How does an antibody grip a surface where greasy side chains lie among charged ones? That is the problem posed by our target, a DUF3006 domain-containing protein from Bacillales. The site is made largely of strands and loops, and covering its hydrophobic parts also means taking water away from the polar groups beside them.

Here is the target: MRTMTKGQRYTLDRIDDGFYVFLYYENEQKELVIPVTELSAELTEGDVVELFIEDAHYKVRILQEETKDLQKKVENLLEKLKNKK

And here is our starting antibody Fv: VH: QVQLQQSGAELVKPGASVKISCKASGVDFTDHYINWVKQRPGKGLEWIGQINAENGDTNYNGKFKGKATLTADKSSSTAYMQLSSLSSEDSAVYFCARGGGLDTGLLISYWGQGTSVTVSS VL: DIQMTQTTSSLSASLGDRVTISCRASQDINKMLNWYQQKPDGTVKLLIYYASRLGSGVPSRFSGSGSGTDYSLTISNLEQEDIATYFCQQKTLSSATFGGGTKLEIK

Here is the predicted structure of the unmutated complex.
């Protein structure tokens, strides 16, 4: 695993016809599209990841803490919306 | 906004060398490939190679090995291509180009304006 | 090495027409195919990536299709500004190949 360079962070928004569609973590209106076949890791929608290129290959690292933090924020928002009437 | 600004036109003699620059702005220069493309007058586009601006790794079209040398200076956000042992076959417009982000290895979204090289005796 | 073939080198059409430009790869490239427009002044722009995805700021009258070895670019409702040469390209993380180009003129 390469961890020397701090890569940009992305959230996997969806898998669309053989492509991962990522949103930039810092700007969710901007997309990054990568073919599923170009990544060796299997990803789930909502995963927060770092991506980089090394030796002509994409490398991906799932950011477990950030993924859990995002999941918690979504759960809390849904609970708040459920309680508003 | 991504912009690639290439150095100006070159008129050179056969057997000489030339070095073309490509300065990037509006983007993070790291984790990106800068691609180089040749276009002879009235002809199509020909991929020369690419360089990873962060670590200097290169990939060349085998046709251009020994002709083109790619380097990069990440502190100035500038990529370079040197063409050696120039002949009339090297007279062309040369483009630098890159992707919009990490997709730069699979597609080329932004192109420089081109640099004309004319090899003349 | 993968070869990219655009059989039609030039094409004339009228304003408002629908035109289709073809590109064939020497082997299956799994939709890893891009289309570029080069205007007469020499400027180059990405139109379509991954066979069918529209590039940023590209008018919706441009569309791409295909799979395997056979790909096409379609321009609907042709406009004067579409006078250009169109290139297909296959690219991997380590190499790239362009088709020979198709020059489009408005008659």
């Amino acid at each position: 695993m390469r961890t020397m360079t701090k890569g940009q962070r992305y959230t996997l928004d969806r898998i669309d016809d053989g492509f991962y569609v990522f949103l930039y973590y810092e700007n969710e209106q901007k997309e990054l599209v990568i073919p599923v076949t170009e990544l060796s890791a299997e990803l789930t929608e909502g995963d927060v990841v770092e991506l980089f290129i090394e030796d002509a290959h994409y490398k991906v690292r799932i950011l477990q803490e950030e993924t859990k933090d995002l999941q918690k924020k979504v759960e809390n928002l849904l609970e708040k919306l459920k309680n508003k009437k | 906004q991504v912009q690639l600004q290439q150095s100006g036109a070159e008129l050179v003699k056969p057997g000489a060398s030339v070095k073309i620059s490509c300065k990037a702005s509006g983007v993070d220069f790291t984790d990106h490939y800068i691609n180089w493309v040749k276009q002879r007058p009235g002809k199509g586009l020909e991929w020369i190679g690419q360089i990873n601006a962060e670590n200097g790794d290169t990939n060349y079209n085998g046709k251009f090995k020994g002709k083109a040398t790619l380097t990069a200076d990440k502190s100035s956000s500038t990529a370079y291509m040197q063409l050696s042992s120039l002949s009339s076959e090297d007279s062309a417009v040369y483009f630098c180009a890159r992707g919009g982000g990490l997709d730069t290895g699979l597609l080329i979204s932004y192109w420089g304006q081109g640099t004309s090289v004319t090899v003349s005796s | 090495d993968i070869q990219m073939t655009q059989t039609t080198s030039s094409l004339s059409a009228s304003l408002g027409d629908r035109v289709t430009i073809s590109c064939r790869a020497s082997q299956d490239i799994n939709k890893m195919l891009n289309w570029y427009q080069q205007k007469p002044d020499g400027t180059v722009k990405l139109l379509i990536y991954y066979a069918s995805r529209l590039g940023s700021g590209v008018p919706s009258r441009f569309s791409g299709s295909g799979s395997g070895t056979d790909y096409s670019l379609t321009i609907s409702n042709l406009e004067q500004e579409d006078i250009a040469t169109y290139f297909c390209q296959q690219k991997t993380l380590s190499s790239a190949t362009f088709g020979g180009g198709t020059k489009l003129e408005i008659k």

Every structure and binding effect I describe is a computed estimate that experiments would have to confirm. Binder residues carry the label VH or VL, unlabelled residues are the target's, and numbering runs sequentially along each chain. Each design is built on the best so far, which I call the template.

At the outset, VH L102 in CDR-H3 lies against L32, L51, F52, I53 and Y58. VL Y50 covers F19, V33 and P35, while VL K31 and VL R53 form salt bridges with D17 and D16 respectively.

We begin with VH H32P/D103M. The histidine, in CDR-H1, has no lasting contact, and the aspartate, in CDR-H3, rests against L32. With both mutations in place, the antibody is predicted to bind better. The methionine lies on F19, V33 and P35, and the antibody resettles, gaining hydrogen bonds from the CDR-H3 backbone to Y24 and K30. A flexible, nonpolar chain probably suits this patch better than a carboxylate, though the proline, still out of contact, may help by shaping its loop. This pair becomes the template.

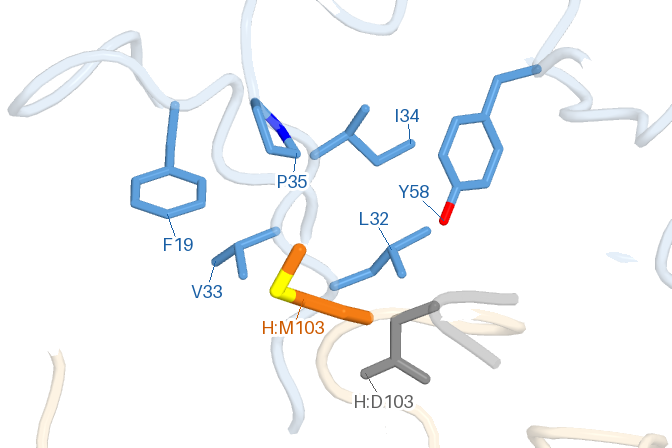
VH D103M beside target F19, V33 and P35, with the old side chain gray, the new one orange and target residues blue. Throughout, dashed lines are the polar contacts of just the one model drawn; a bond that most other predictions lack is treated as absent in the text.

Next comes VH T104F/VL M32Y. The threonine touches M4 and hydrogen-bonds through its backbone to Y58; the methionine touches E38. The thing to know about this pair is that it greatly weakens the modelled interaction. Yet the phenylalanine adds packing on L32, I53 and Y58, and the tyrosine hydrogen-bonds to E38. The rings may force an awkward fit, but the contacts alone don't explain the loss.

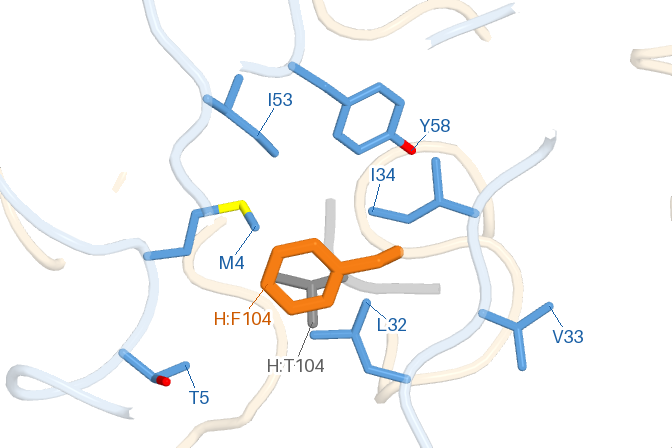
VH T104F among target M4, L32, I53 and Y58.

In VH D28T/M103W, we replace an aspartate that grazes K30 and our methionine on F19, V33 and P35. The computed effect on binding is strongly unfavorable. No reliable bound structure emerges, so I can only suggest that a rigid indole is too bulky where methionine fits.

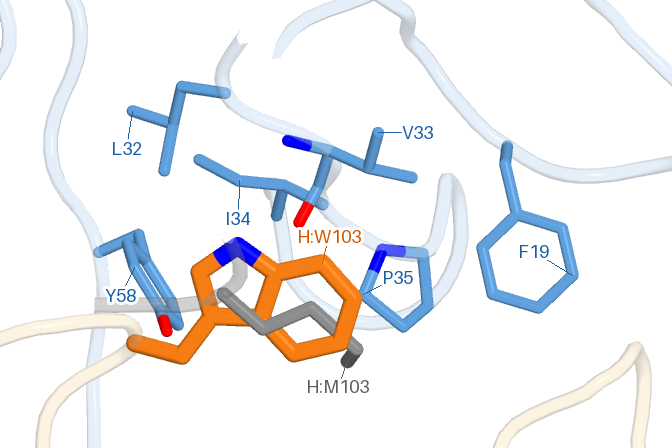
VH M103W beside target F19, V33 and P35.

VH Y33D/VL Y50F changes two tyrosines, the first lying on I53, the second on F19 and P35. These substitutions sharply reduce predicted affinity. The phenylalanine still covers its patch, but the aspartate finds no steady partner and the antibody moves. Stripping the ring from I53 is the likelier cost, although the two mutations aren't separated.

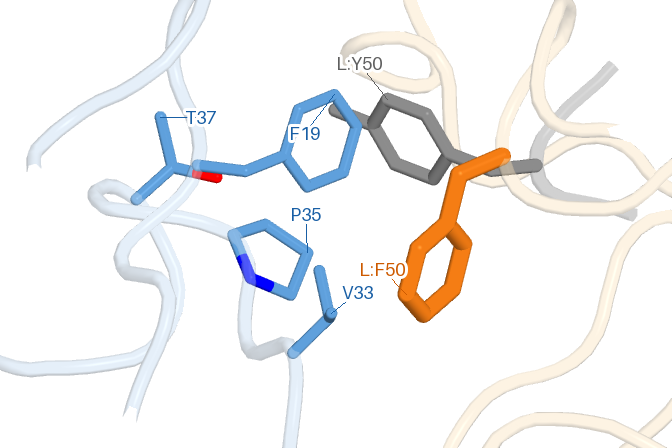
VL Y50F against target F19, V33 and P35.

Now take VH D57G/G101E. The aspartate, in CDR-H2, just brushes R2, and the backbone of the CDR-H3 glycine hydrogen-bonds to Y24. With these in place, the antibody is expected to bind worse. The glutamate only skims E31, L32 and V33, and the loop's backbone bonds rearrange. Perhaps the loop needs glycine's flexibility, or an acid is unwelcome beside E31.

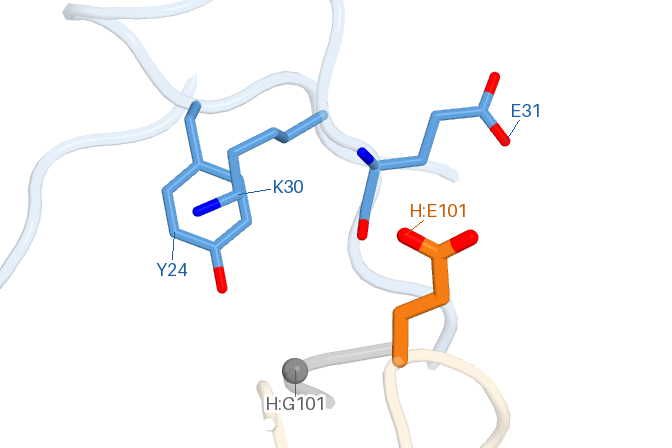
VH G101E near target Y24, K30 and E31.

VH T30K/VL R53V alters a threonine that touches Y24 and hydrogen-bonds to the target's K30, and an arginine that pairs with D17 while leaning on F19. What matters here is that the predicted interaction is far weaker. The antibody has no dependable placement. Losing the salt bridge could be responsible, as could bringing one lysine up to another.

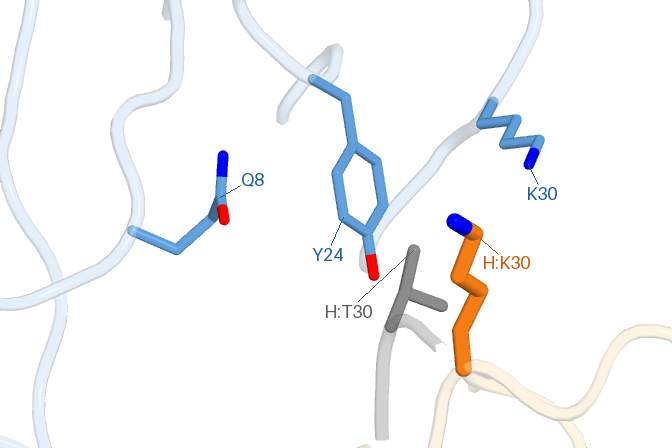
VH T30K near target Q8, Y24 and K30.

With VH M103K/VL S94Y we return to the methionine on F19, V33 and P35, and also change a CDR-L3 serine at the edge of A56. The effect on computed binding is heavily unfavorable, and the arrangement of the complex is uncertain. Burying a charge in that nonpolar patch should be expensive, though the tyrosine may contribute.

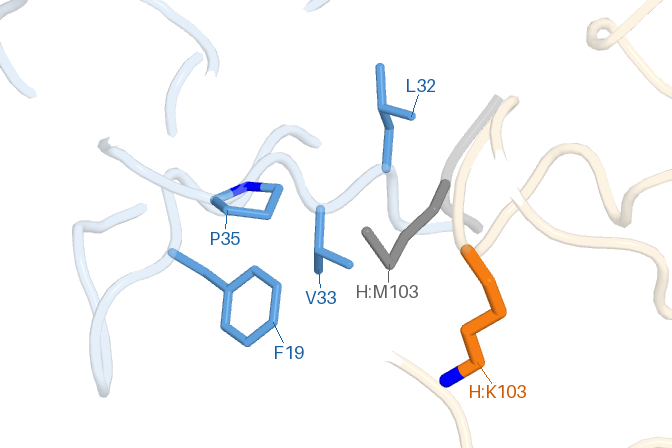
VH M103K, overlaid on the template's pose, beside target F19, L32, V33 and P35.

VH D28N/D57E changes two aspartates that only brush K30 and R2 respectively. These substitutions are about neutral for predicted affinity. The asparagine still brushes K30, and the glutamate holds no steady contact. Both positions seem peripheral enough to accept similar residues, and we keep the existing template.

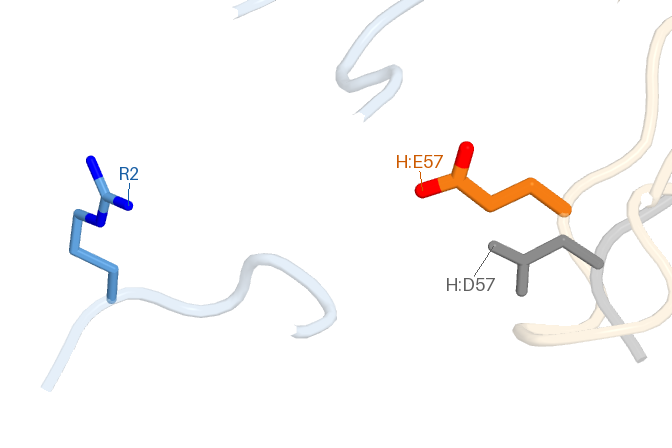
VH D57E near target R2.

Then we have VH T30A/VL S95T. The threonine is the one on Y24 and K30, and the serine, in CDR-L3, has no regular partner. With this pair in place, the antibody is predicted to bind better. The alanine touches M1 and makes a backbone-to-backbone hydrogen bond with M4. As the antibody shifts, VH P32 reaches T3 and I53, VH E54 reaches T3, and CDR-H3 gives up its bonds to Y24 and K30. A smaller side chain may let CDR-H1 lie along the target's N-terminus, although VL T95, still out of contact, could act indirectly. Both mutations join the template.

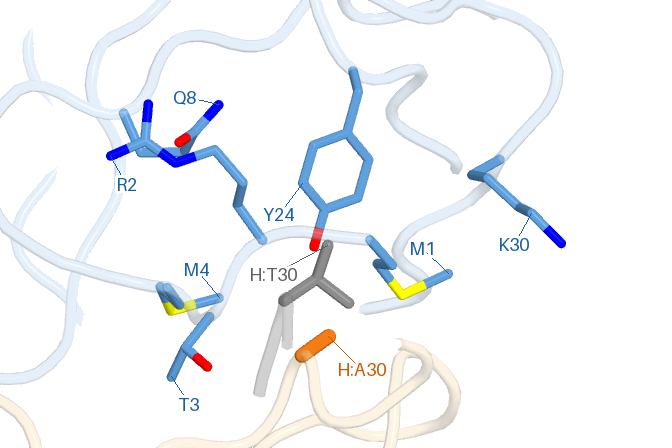
VH T30A with target M1, T3, M4, Y24 and K30.

On that template, VL Y50K/S94L replaces the tyrosine resting on F19 and the serine grazing A56. The point to take is that the modelled interaction weakens drastically. There is no trustworthy structure to inspect. Lysine is probably a poor substitute for a ring against F19, and leucine might crowd CDR-L3.

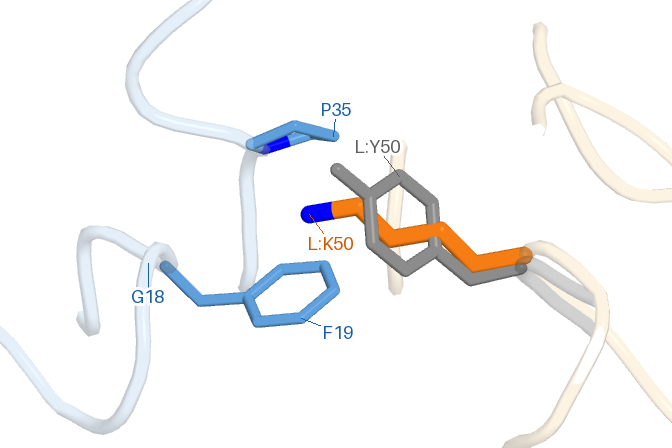
VL Y50K, overlaid on the template's pose, near target G18, F19 and P35.

In VH N52L/VL L93F, the asparagine lightly touches I53, and the original leucine lies across A56, H57 and Y58. The predicted effect is strongly unfavorable. The phenylalanine keeps those partners and adds I53, but VH Y33 loses I53, and VH L52 makes no stable contact. The ring may displace useful packing, though either mutation could have moved the antibody.

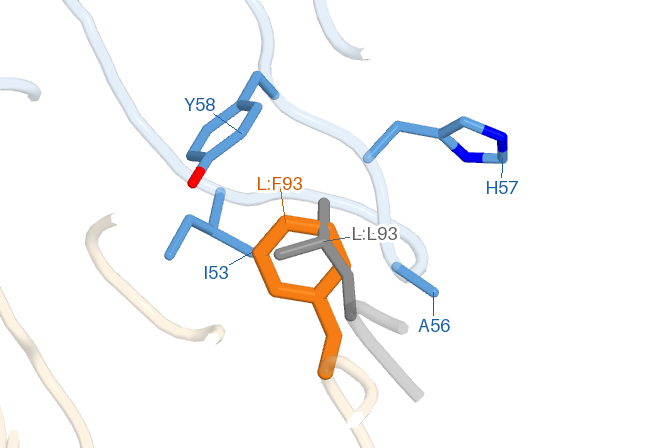
VL L93F against target I53, A56, H57 and Y58.

VL R53E/S94L revisits the serine beside A56 and the arginine on F19, which now holds both the side chain and the backbone of D17. These substitutions greatly reduce expected affinity, leaving no well-defined complex. Repulsion between glutamate and D17 is the natural reading. However, every design that enlarges VL S94 also fares badly, so we can't divide the blame.

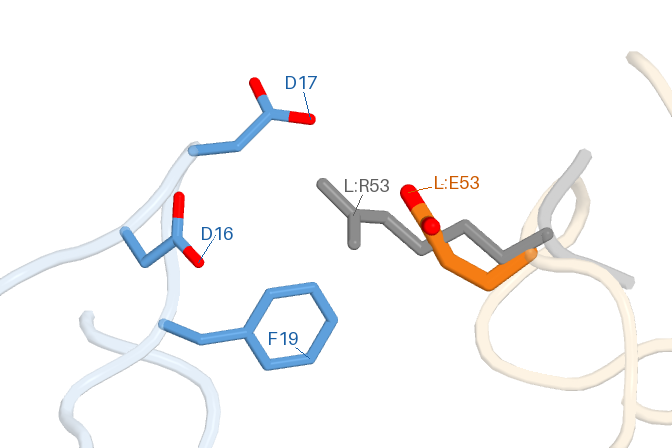
VL R53E beside target D16, D17 and F19.

Consider VH E54A/VL L93I. The glutamate, in CDR-H2, lies against T3 and T5, and the leucine against A56, H57 and Y58. With these mutations, the antibody is computed to bind far worse. The alanine has no lasting contact, the isoleucine adds I53, and VH P32 comes away from T3 and I53. Glutamate's reach may matter, or leucine's particular shape, or both.

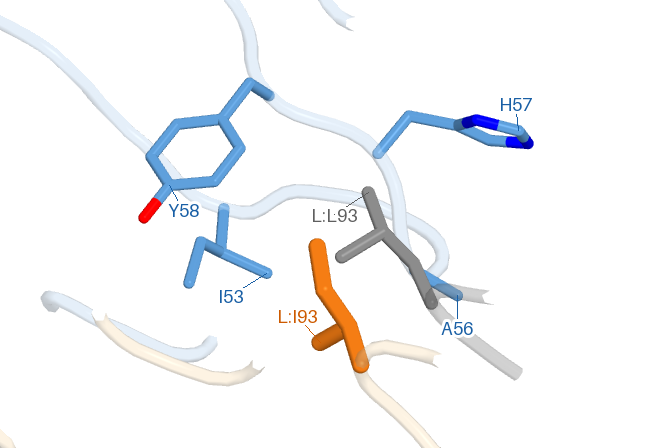
VL L93I against target I53, A56, H57 and Y58.

VH V27I/R98F changes a valine whose backbone pairs with that of M1, and an arginine at the base of CDR-H3 that skims T3. The thing to know is that the predicted interaction weakens. Neither new residue keeps hold of the target, VH P32 and VH E54 leave T3, and VH G101 returns to Y24. The original residues may support the loop arrangement that meets the N-terminus.

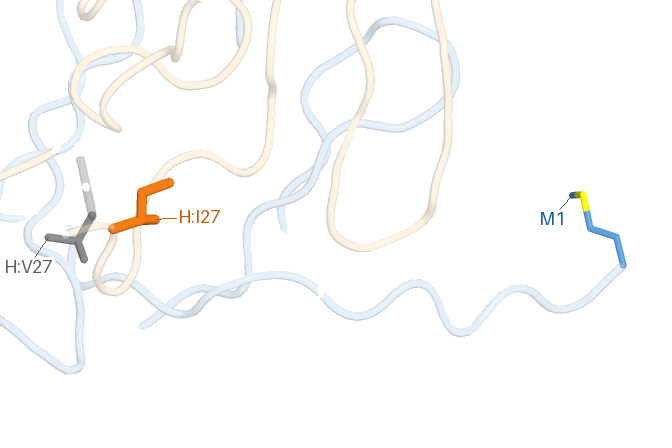
VH V27I near target M1.

VH R98S/T104R replaces that same arginine near T3, along with the threonine on M4 and L32. The modelled effect on binding is severely unfavorable. VH R104 keeps L32 and the backbone bond to Y58 but loses M4, the serine has no steady partner, and packing on T3 again gives way. Both replacements of VH R98 come with this retreat, which hints at a supporting role, but a long, charged chain beside L32 could also be costly.

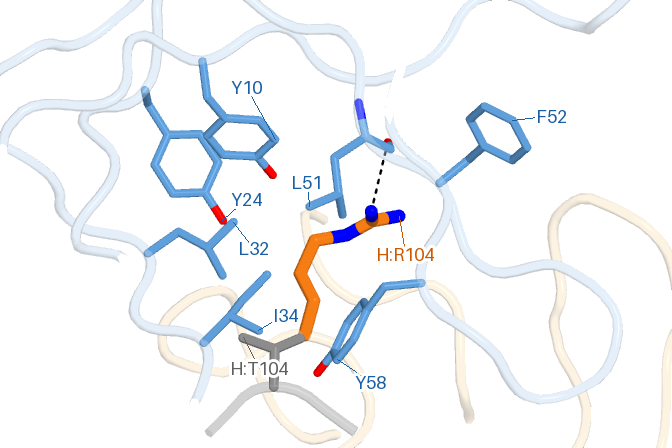
VH T104R among target Y24, L32, I34 and Y58.

In VH P32L/E54Q, the proline starts out on T3 and I53, and the glutamate on T3 and T5. These substitutions cut predicted affinity steeply. The leucine makes no sustained contact, the glutamine merely brushes K6, and VH G101 loses its backbone bond with V33. Proline's rigidity may hold CDR-H1 in place, though the glutamate's lost charge could matter too.

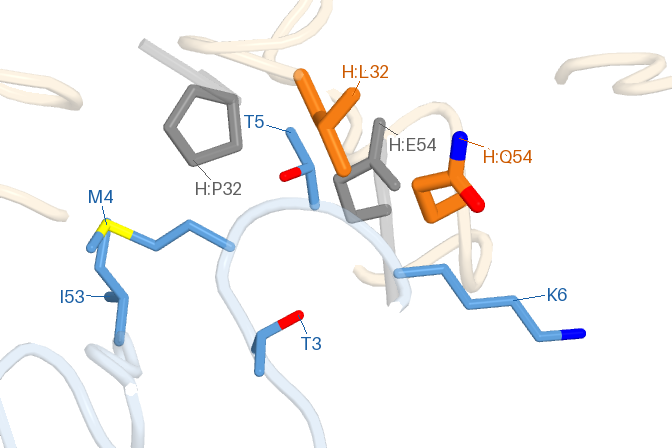
VH P32L/E54Q near target T3, T5, K6 and I53.

The best design overall therefore carries VH T30A/H32P/D103M and VL S95T. It is predicted to bind far better than the starting antibody, and its interface is modelled with confidence.

Here is its sequence: VH: QVQLQQSGAELVKPGASVKISCKASGVDFADPYINWVKQRPGKGLEWIGQINAENGDTNYNGKFKGKATLTADKSSSTAYMQLSSLSSEDSAVYFCARGGGLMTGLLISYWGQGTSVTVSS VL: DIQMTQTTSSLSASLGDRVTISCRASQDINKMLNWYQQKPDGTVKLLIYYASRLGSGVPSRFSGSGSGTDYSLTISNLEQEDIATYFCQQKTLSTATFGGGTKLEIK

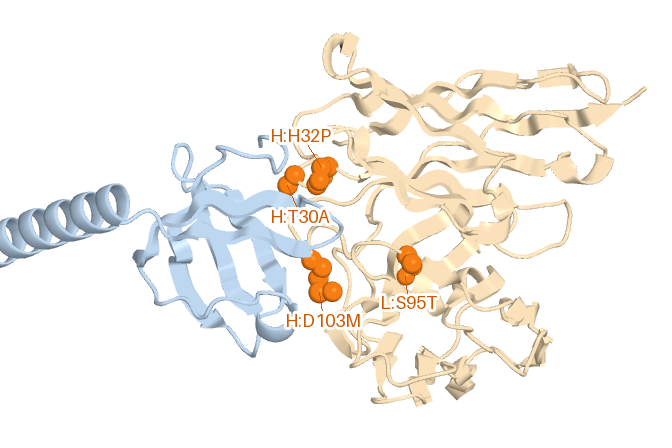
The whole final complex, with the target pale blue, the binder pale orange and the side chains that differ from the start as orange spheres.

So what does this target want? The predictions favor an uncharged CDR-H3 tip with side chains of moderate size: methionine at VH 103 on F19 and P35, threonine at VH 104 on M4 and L32, and leucines at VH 102 and VH 106, while the backbones of VH G101 and VH M103 pair with V33. Along the N-terminus they favor a small residue at VH 30, proline at VH 32 and glutamate at VH 54. Around this core, they keep aromatic rings at VH 33 and VL 50 for I53 and F19, arginine at VL 53 for D17, and leucine at VL 93 across A56 to Y58.

They disfavor charges or large rings at VH 103 and VH 104, bulk at VL 94, and replacing VH R98. Because the mutations come in pairs, each of these preferences is an inference. And be wary of adding size just to touch more surface, since here a residue can gain contacts while the design loses predicted affinity.